Side-chain replacements in a minibinder against UPF0102 protein IRI77_32685

The surface covered by the binder on its target, the Bryobacterales UPF0102 protein IRI77_32685, had two parts: an N-terminal helix bearing basic and aromatic side chains, and a neighboring loop and strand with a pair of phenylalanines. The 82-residue minibinder lay across both, mainly through its first and sixth helices.

Target sequence: MAWGRRAEDLAHRYLQAKGFQVVERNWVDPARRGEVDILAWDGDRLVFVEVKSRRNADFGDPERAIGEEKIKRLRRAAWFLLRRWRIPEEKARFDLVTVLFEPFEIRHIPDSWSLHRSNSVF

Starting binder sequence: SVDDLINQAARVGKDLSDEEFEEFKDAIRRGDAELYEEFAIARGVPEAEARAFSPEDFREAQRQNPGDLLDDARETLQEQAQ

Backbone model:
Amino acid sequence: MAWGRRAEDLAHRYLQAKGFQVVERNWVDPARRGEVDILAWDGDRLVFVEVKSRRNADFGDPERAIGEEKIKRLRRAAWFLLRRWRIPEEKARFDLVTVLFEPFEIRHIPDSWSLHRSNSVF
Amino acid sequence: SVDDLINQAARVGKDLSDEEFEEFKDAIRRGDAELYEEFAIARGVPEAEARAFSPEDFREAQRQNPGDLLDDARETLQEQAQ
Repeated sequence: MAWGRRAEDLAHRYLQAKGFQVVERNWVDPARRGEVDILAWDGDRLVFVEVKSRRNADFGDPERAIGEEKIKRLRRAAWFLLRRWRIPEEKARFDLVTVLFEPFEIRHIPDSWSLHRSNSVF
Repeated sequence: SVDDLINQAARVGKDLSDEEFEEFKDAIRRGDAELYEEFAIARGVPEAEARAFSPEDFREAQRQNPGDLLDDARETLQEQAQ
């Protein structure tokens, strides 16, 4: 989808400008059960980033909580990578980047979702 | 905030010619708030909004060096207008 790819490209550049080191885009685990839009280092934290976009605010607030099914896929990807790369859970962070195209606005919301079922967002 | 500045800059850059856009990015790279504000106002940003940023916001924008982001945003927004 053209809008989704453009939003991910913009999120990538936005995070780089903020000092993130992007490692991977659109990563899917071998069993194709988990996926991550952007995987990046922010210092010594491995950050799993979900990118959401909307054409304009009339179609809903892109900062709304990530849906349950999407969170499950994000968690599967996170658990796989943390185990595979032997990264402690406390070194992981789970962020949201939102892109609104009209009027243009990109925002980064750190700690937007978590590895465990507690839905303590904001 | 610097995030608000960068978002405003992306909206301004959409409407600039190639030559103007390079000057605009250079103003941000140098932290030239006055020239930035002139570009923004010329492109229809209300004066109060164009002048809403602190020297600290411009210093952080310089540090982030957002030229590549602004390039991609401008290209994307121009494509969406077609």

All structures and outcomes were computed, so statements about affinity reflect the predicted quality of the interface and no experiment. Each variant was made from, and compared with, the best design so far, called the working design.

The replacement L77→Y was expected to reduce affinity. In helix 6, leucine had rested against the target's F104, whereas tyrosine only grazed target E102. The larger ring probably could not fit where leucine had sat.

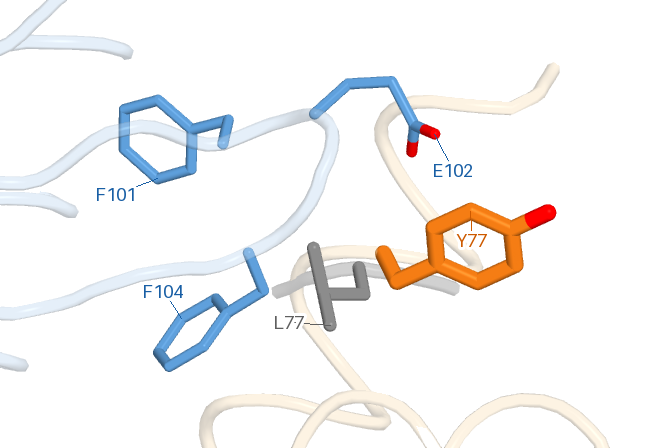
L77→Y is shown with the old side chain in gray, the new one in orange and target F101, E102 and F104 in blue. The close-ups each come from a single predicted structure, whose polar contacts are dashed; only those that persist from model to model count as bonds in the text.

Q64→G/T76→V was expected to enhance affinity and became the working design. Glycine in helix 5 gave up most of glutamine's contact with target A17, while valine kept threonine's packing against target R6 and F101. Binder I6 also settled against target Y14. Exchanging a hydroxyl for a methyl may have suited the nearby phenylalanine, but neither replacement was tested alone.

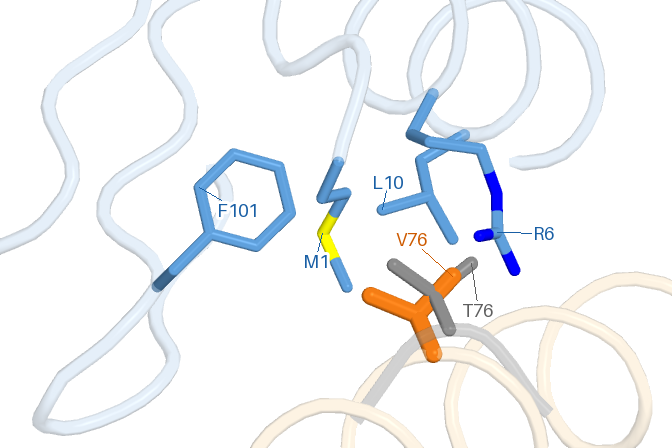
T76→V is shown with target M1, R6, L10 and F101.

With E79→Y/Q80→Y, a large reduction in affinity was expected. Binder E79 had formed a salt bridge with target R6, and binder Q80 had leaned on target W3. The variant could not be placed reliably on the target, so the tyrosines' contacts were unknown.

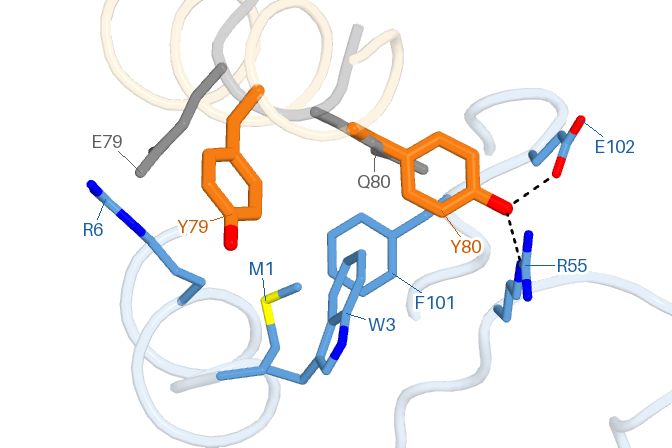
E79→Y/Q80→Y is shown with target W3, R6, F101 and E102.

Q80→R was expected to reduce affinity sharply. Arginine kept the contact with target W3 and added a salt bridge to target E102, but it also approached the target's R55. Repulsion between the positive charges may have outweighed the new pairing.

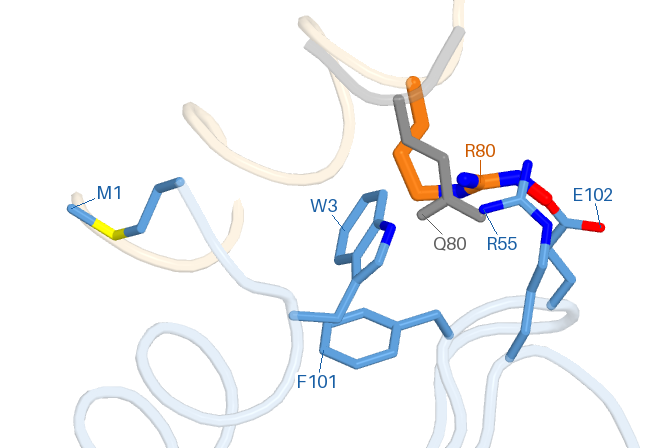
Q80→R is shown with target W3, R55, F101 and E102.

For L69→M, the expected reduction in affinity was large. Leucine had packed against target R13 and Y14, and methionine retained both while reaching target F104 and I106. These contacts did not explain the loss, though ordering a more flexible side chain generally carries a cost.

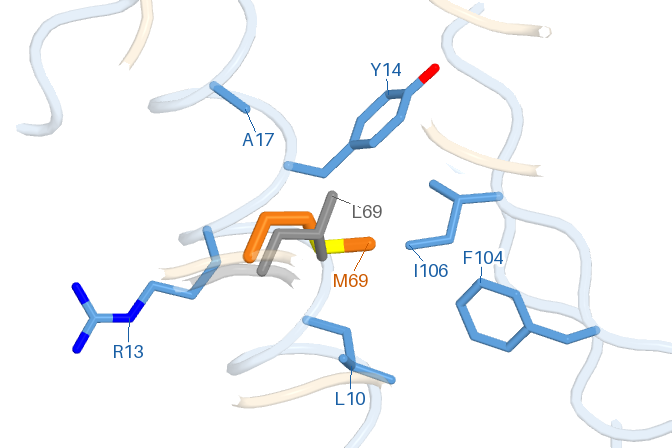
L69→M is shown with target R13, Y14, F104 and I106.

N7→T/A10→V, in helix 1, was expected to reduce affinity. Threonine preserved asparagine's hydrogen bond to the backbone of target I106 but no longer packed against that residue. Valine stayed on target F104, while binder A73 lost its contact there, suggesting crowding around the ring. A new backbone hydrogen bond between binder G64 and target A17 evidently did not compensate.

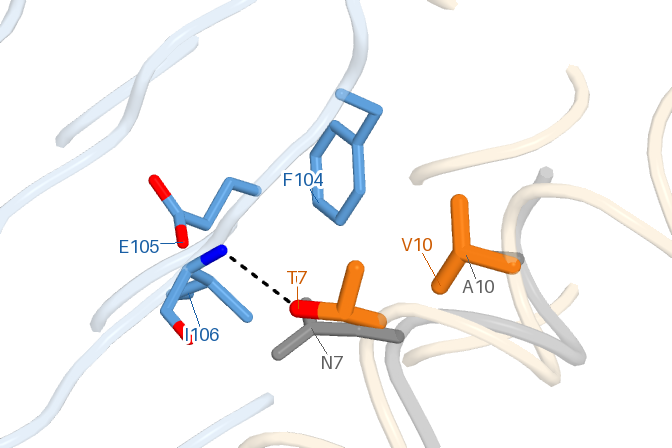
N7→T/A10→V is shown with target F104, E105 and I106.

The variant L69→A/E75→D had greatly reduced expected affinity, and no dependable bound arrangement emerged. Binder L69 had sat against target R13 and Y14, whereas binder E75 had only brushed target R6. Removing the leucine's bulk was therefore the likelier cause, though the pair left this unproven.

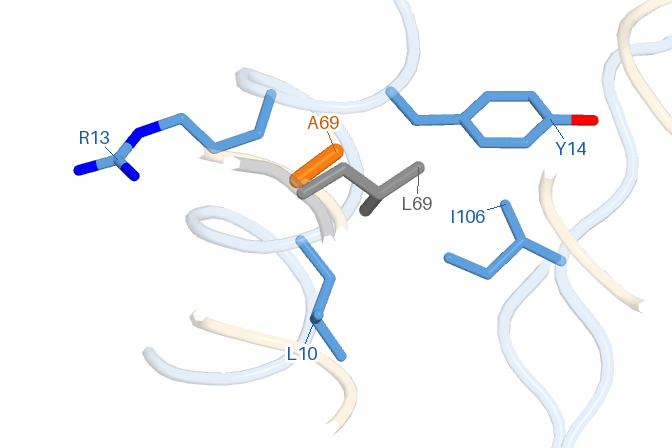
L69→A is shown with target L10, R13, Y14 and I106.

Together, D3→N/I6→F were expected to reduce affinity. Asparagine still hydrogen-bonded to target Y14, but aspartate's salt bridge with target K18 became a hydrogen bond. Phenylalanine extended isoleucine's packing from target Y14 to A17, while binder R11 stopped packing against target F104. Either loss could have mattered.

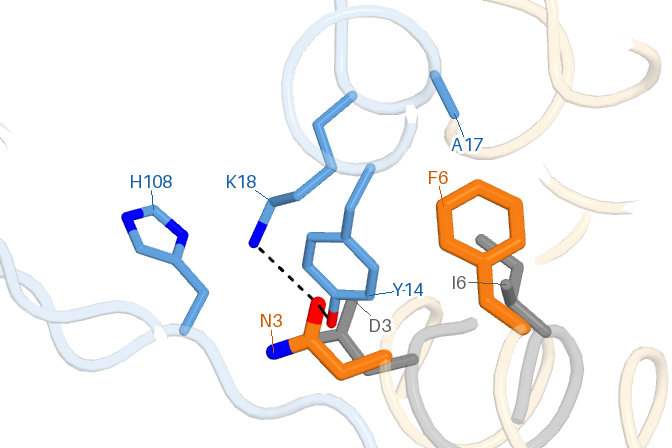
D3→N/I6→F is shown with target Y14, A17 and K18.

L77→T/E79→V brought a steep expected reduction in affinity. It removed both the leucine lying against target F104 and the carboxylate paired with target R6. The modelled complex was too uncertain to show what the shorter side chains did instead.

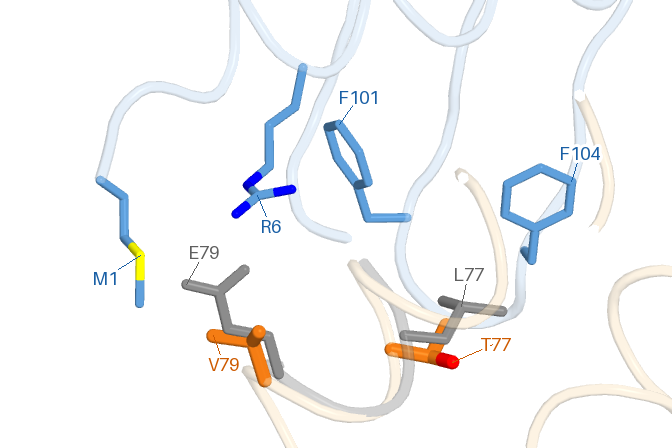
L77→T/E79→V is shown with target R6, F101 and F104.

L69→I/Q80→W was expected to reduce affinity. Isoleucine added target L10 and A17 to leucine's partners. Tryptophan reached beyond target W3 to R55, F101 and E102, hydrogen-bonding to the glutamate. The contacts offered no clear reason for the outcome, a reminder that touching more surface need not mean fitting it better.

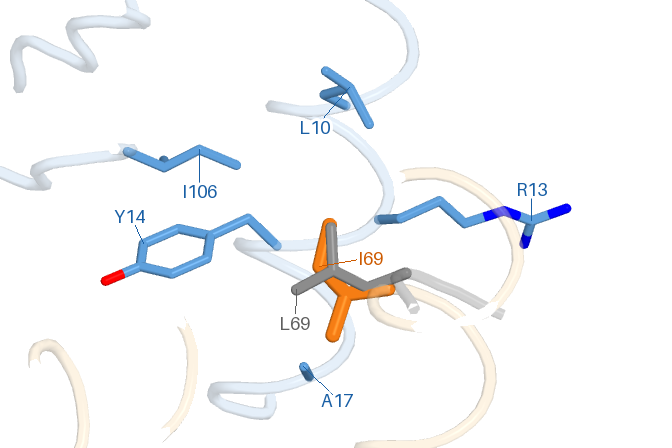
L69→I is shown with target L10, R13, Y14 and A17.

With L77→W, affinity was expected to be reduced. Like tyrosine, tryptophan abandoned target F104 and merely skimmed target E102, although binder E75 gained a salt bridge to target R6. The two aromatic replacements suggested that this site suited leucine's shape better than a broad ring.

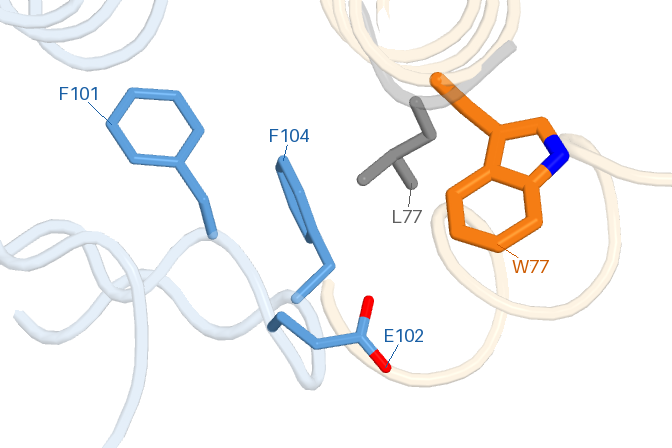
L77→W is shown with target F101, E102 and F104.

A10→F was expected to reduce affinity greatly. Phenylalanine kept alanine's contact with target F104 and reached target I106, but binder R11 and A73 both lost their packing against F104. As with valine, added bulk here seemed to push other binder residues off that ring.

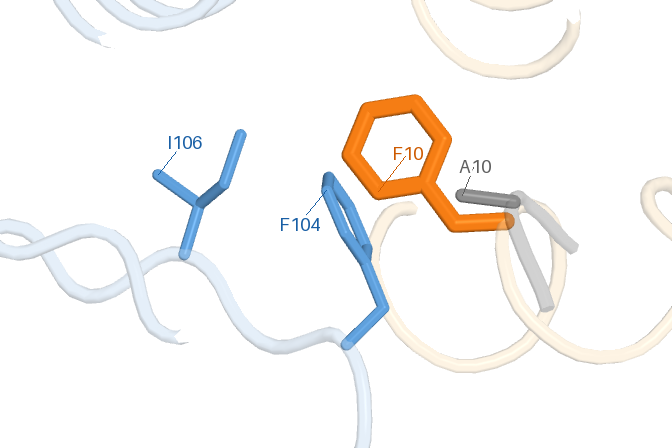
A10→F is shown with target F104 and I106.

For L69→F/E79→M, the expectation was reduced affinity. Phenylalanine held leucine's contacts and spread to target L10, F104 and I106, while methionine lay along target R6 without glutamate's salt bridge. Binder Q80 gained a hydrogen bond to the backbone of target F101, but binder R11 lost its packing on target F104. Crowding, the missing charge or both may have been responsible.

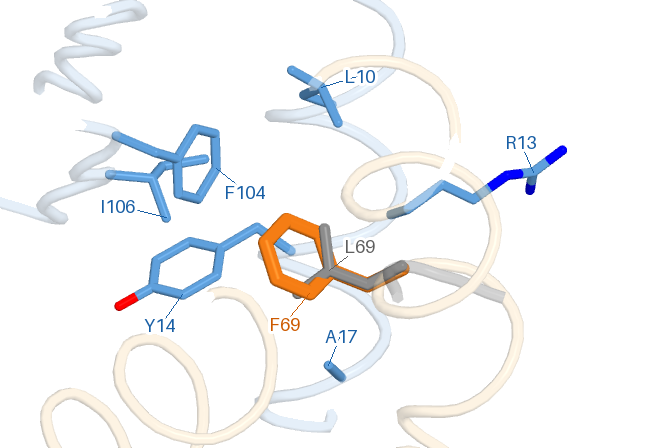
L69→F is shown with target L10, R13, Y14, F104 and I106.

P66→L/E79→Q was expected to reduce affinity substantially. Proline had lightly touched target A17, and leucine found no lasting partner. Glutamine turned the salt bridge with target R6 into a hydrogen bond. This hinted that the charge mattered, although losing proline could also have altered the start of helix 6.

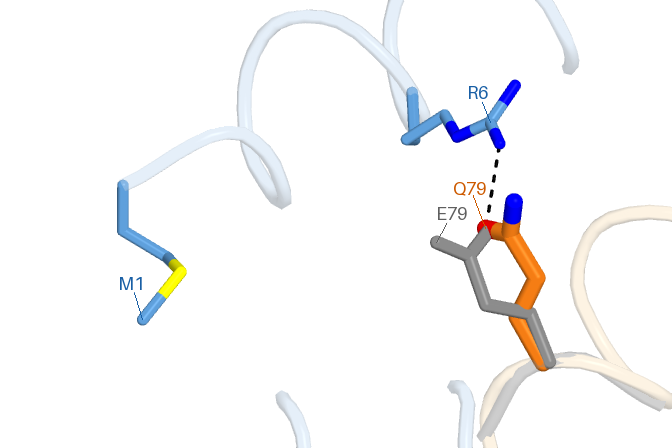
E79→Q is shown with target M1 and R6.

From R11→E/E79→L, a severe reduction in affinity was expected. Binder R11 had packed against target F104 and hydrogen-bonded to its backbone, and binder E79 had paired with target R6. No trustworthy placement was obtained, plausibly because glutamate could not stand in for arginine as a hydrogen-bond donor and leucine could not form a salt bridge.

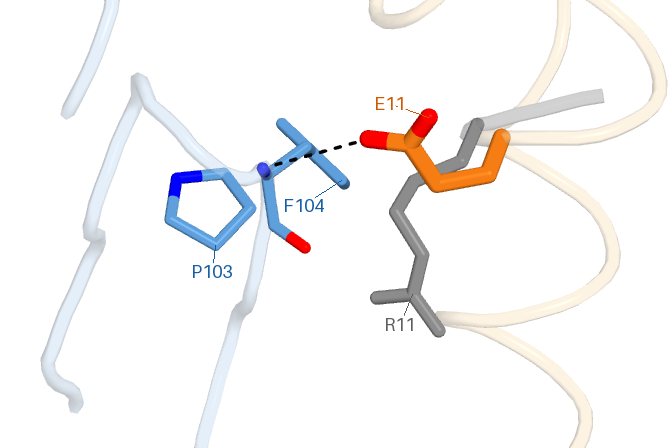
R11→E is shown with target P103 and F104.

Q80→L was expected to enhance affinity, and it joined Q64→G/T76→V in the working design. Glutamine had packed only against target W3, whereas leucine also engaged target F101. A moderately sized nonpolar side chain apparently suited these rings, without arginine's charge or the bulk of tyrosine and tryptophan.

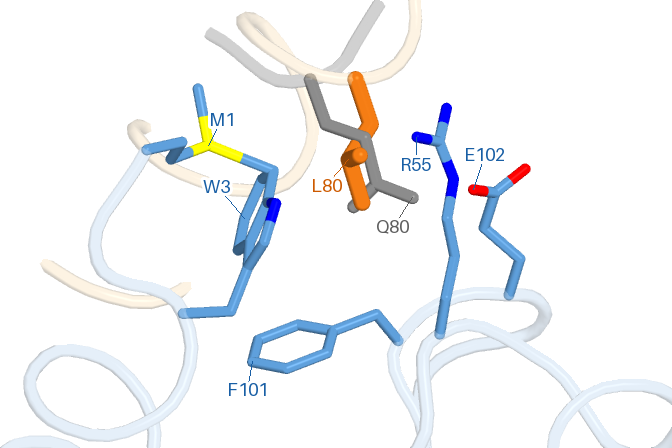
Q80→L is shown with target W3, R55, F101 and E102.

With G64→Q/D72→L, enhanced affinity was expected, and both replacements were kept. The restored glutamine regained the packing on target A17 that glycine had lacked. Binder D72, originally salt-bridged to target R13, had only slight contact with target L10 and R13 in the working design, while leucine nestled against target D9, L10 and R13. Binder E75 also gained a salt bridge to target R6, and binder I6 lost its packing on target Y14. Leucine probably exploited the nonpolar portions of that helix face, but its contribution was not isolated.

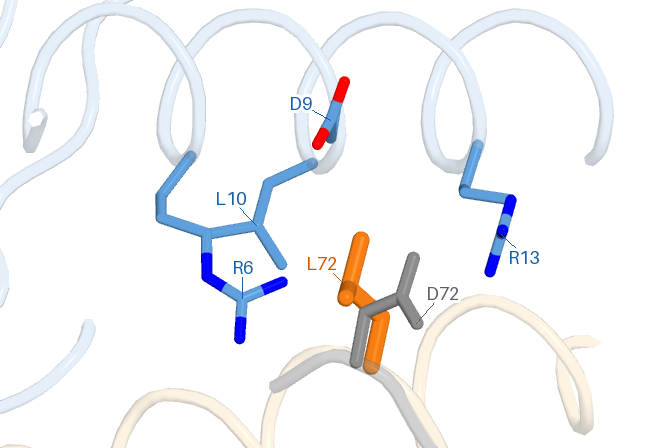
D72→L is shown with target R6, D9, L10 and R13.

This variant was the best overall. It differed from the start by D72→L/T76→V/Q80→L, had a confidently modelled interface and was expected to have greatly enhanced affinity relative to the starting binder.

Final binder sequence: SVDDLINQAARVGKDLSDEEFEEFKDAIRRGDAELYEEFAIARGVPEAEARAFSPEDFREAQRQNPGDLLDLAREVLQELAQ

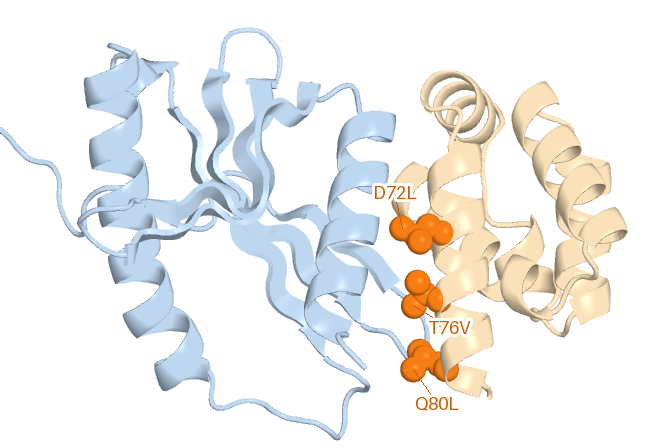
The final complex is shown with the target in pale blue, the binder in pale orange and the side chains that differ from the start as orange spheres.

Overall, the predictions favored a stripe of modest aliphatic side chains along binder helix 6. L69 and L72 covered the target helix around R13, V76 and L80 met target F101, and L77 met target F104. Around that last ring, they favored keeping binder A10 small, apparently leaving room for binder A73 and R11.

The favored polar contacts bordered this stripe: binder D3 with target Y14 and K18, binder N7 and R11 with the target backbone, and binder E75 and E79 with target R6. Every variant lacking E79 fared worse, though each carried a second replacement. The predictions argued against aromatic rings at binder positions 10 and 77, a positive charge at 80 and the tested alternatives to leucine at 69, even where those changes touched more of the target.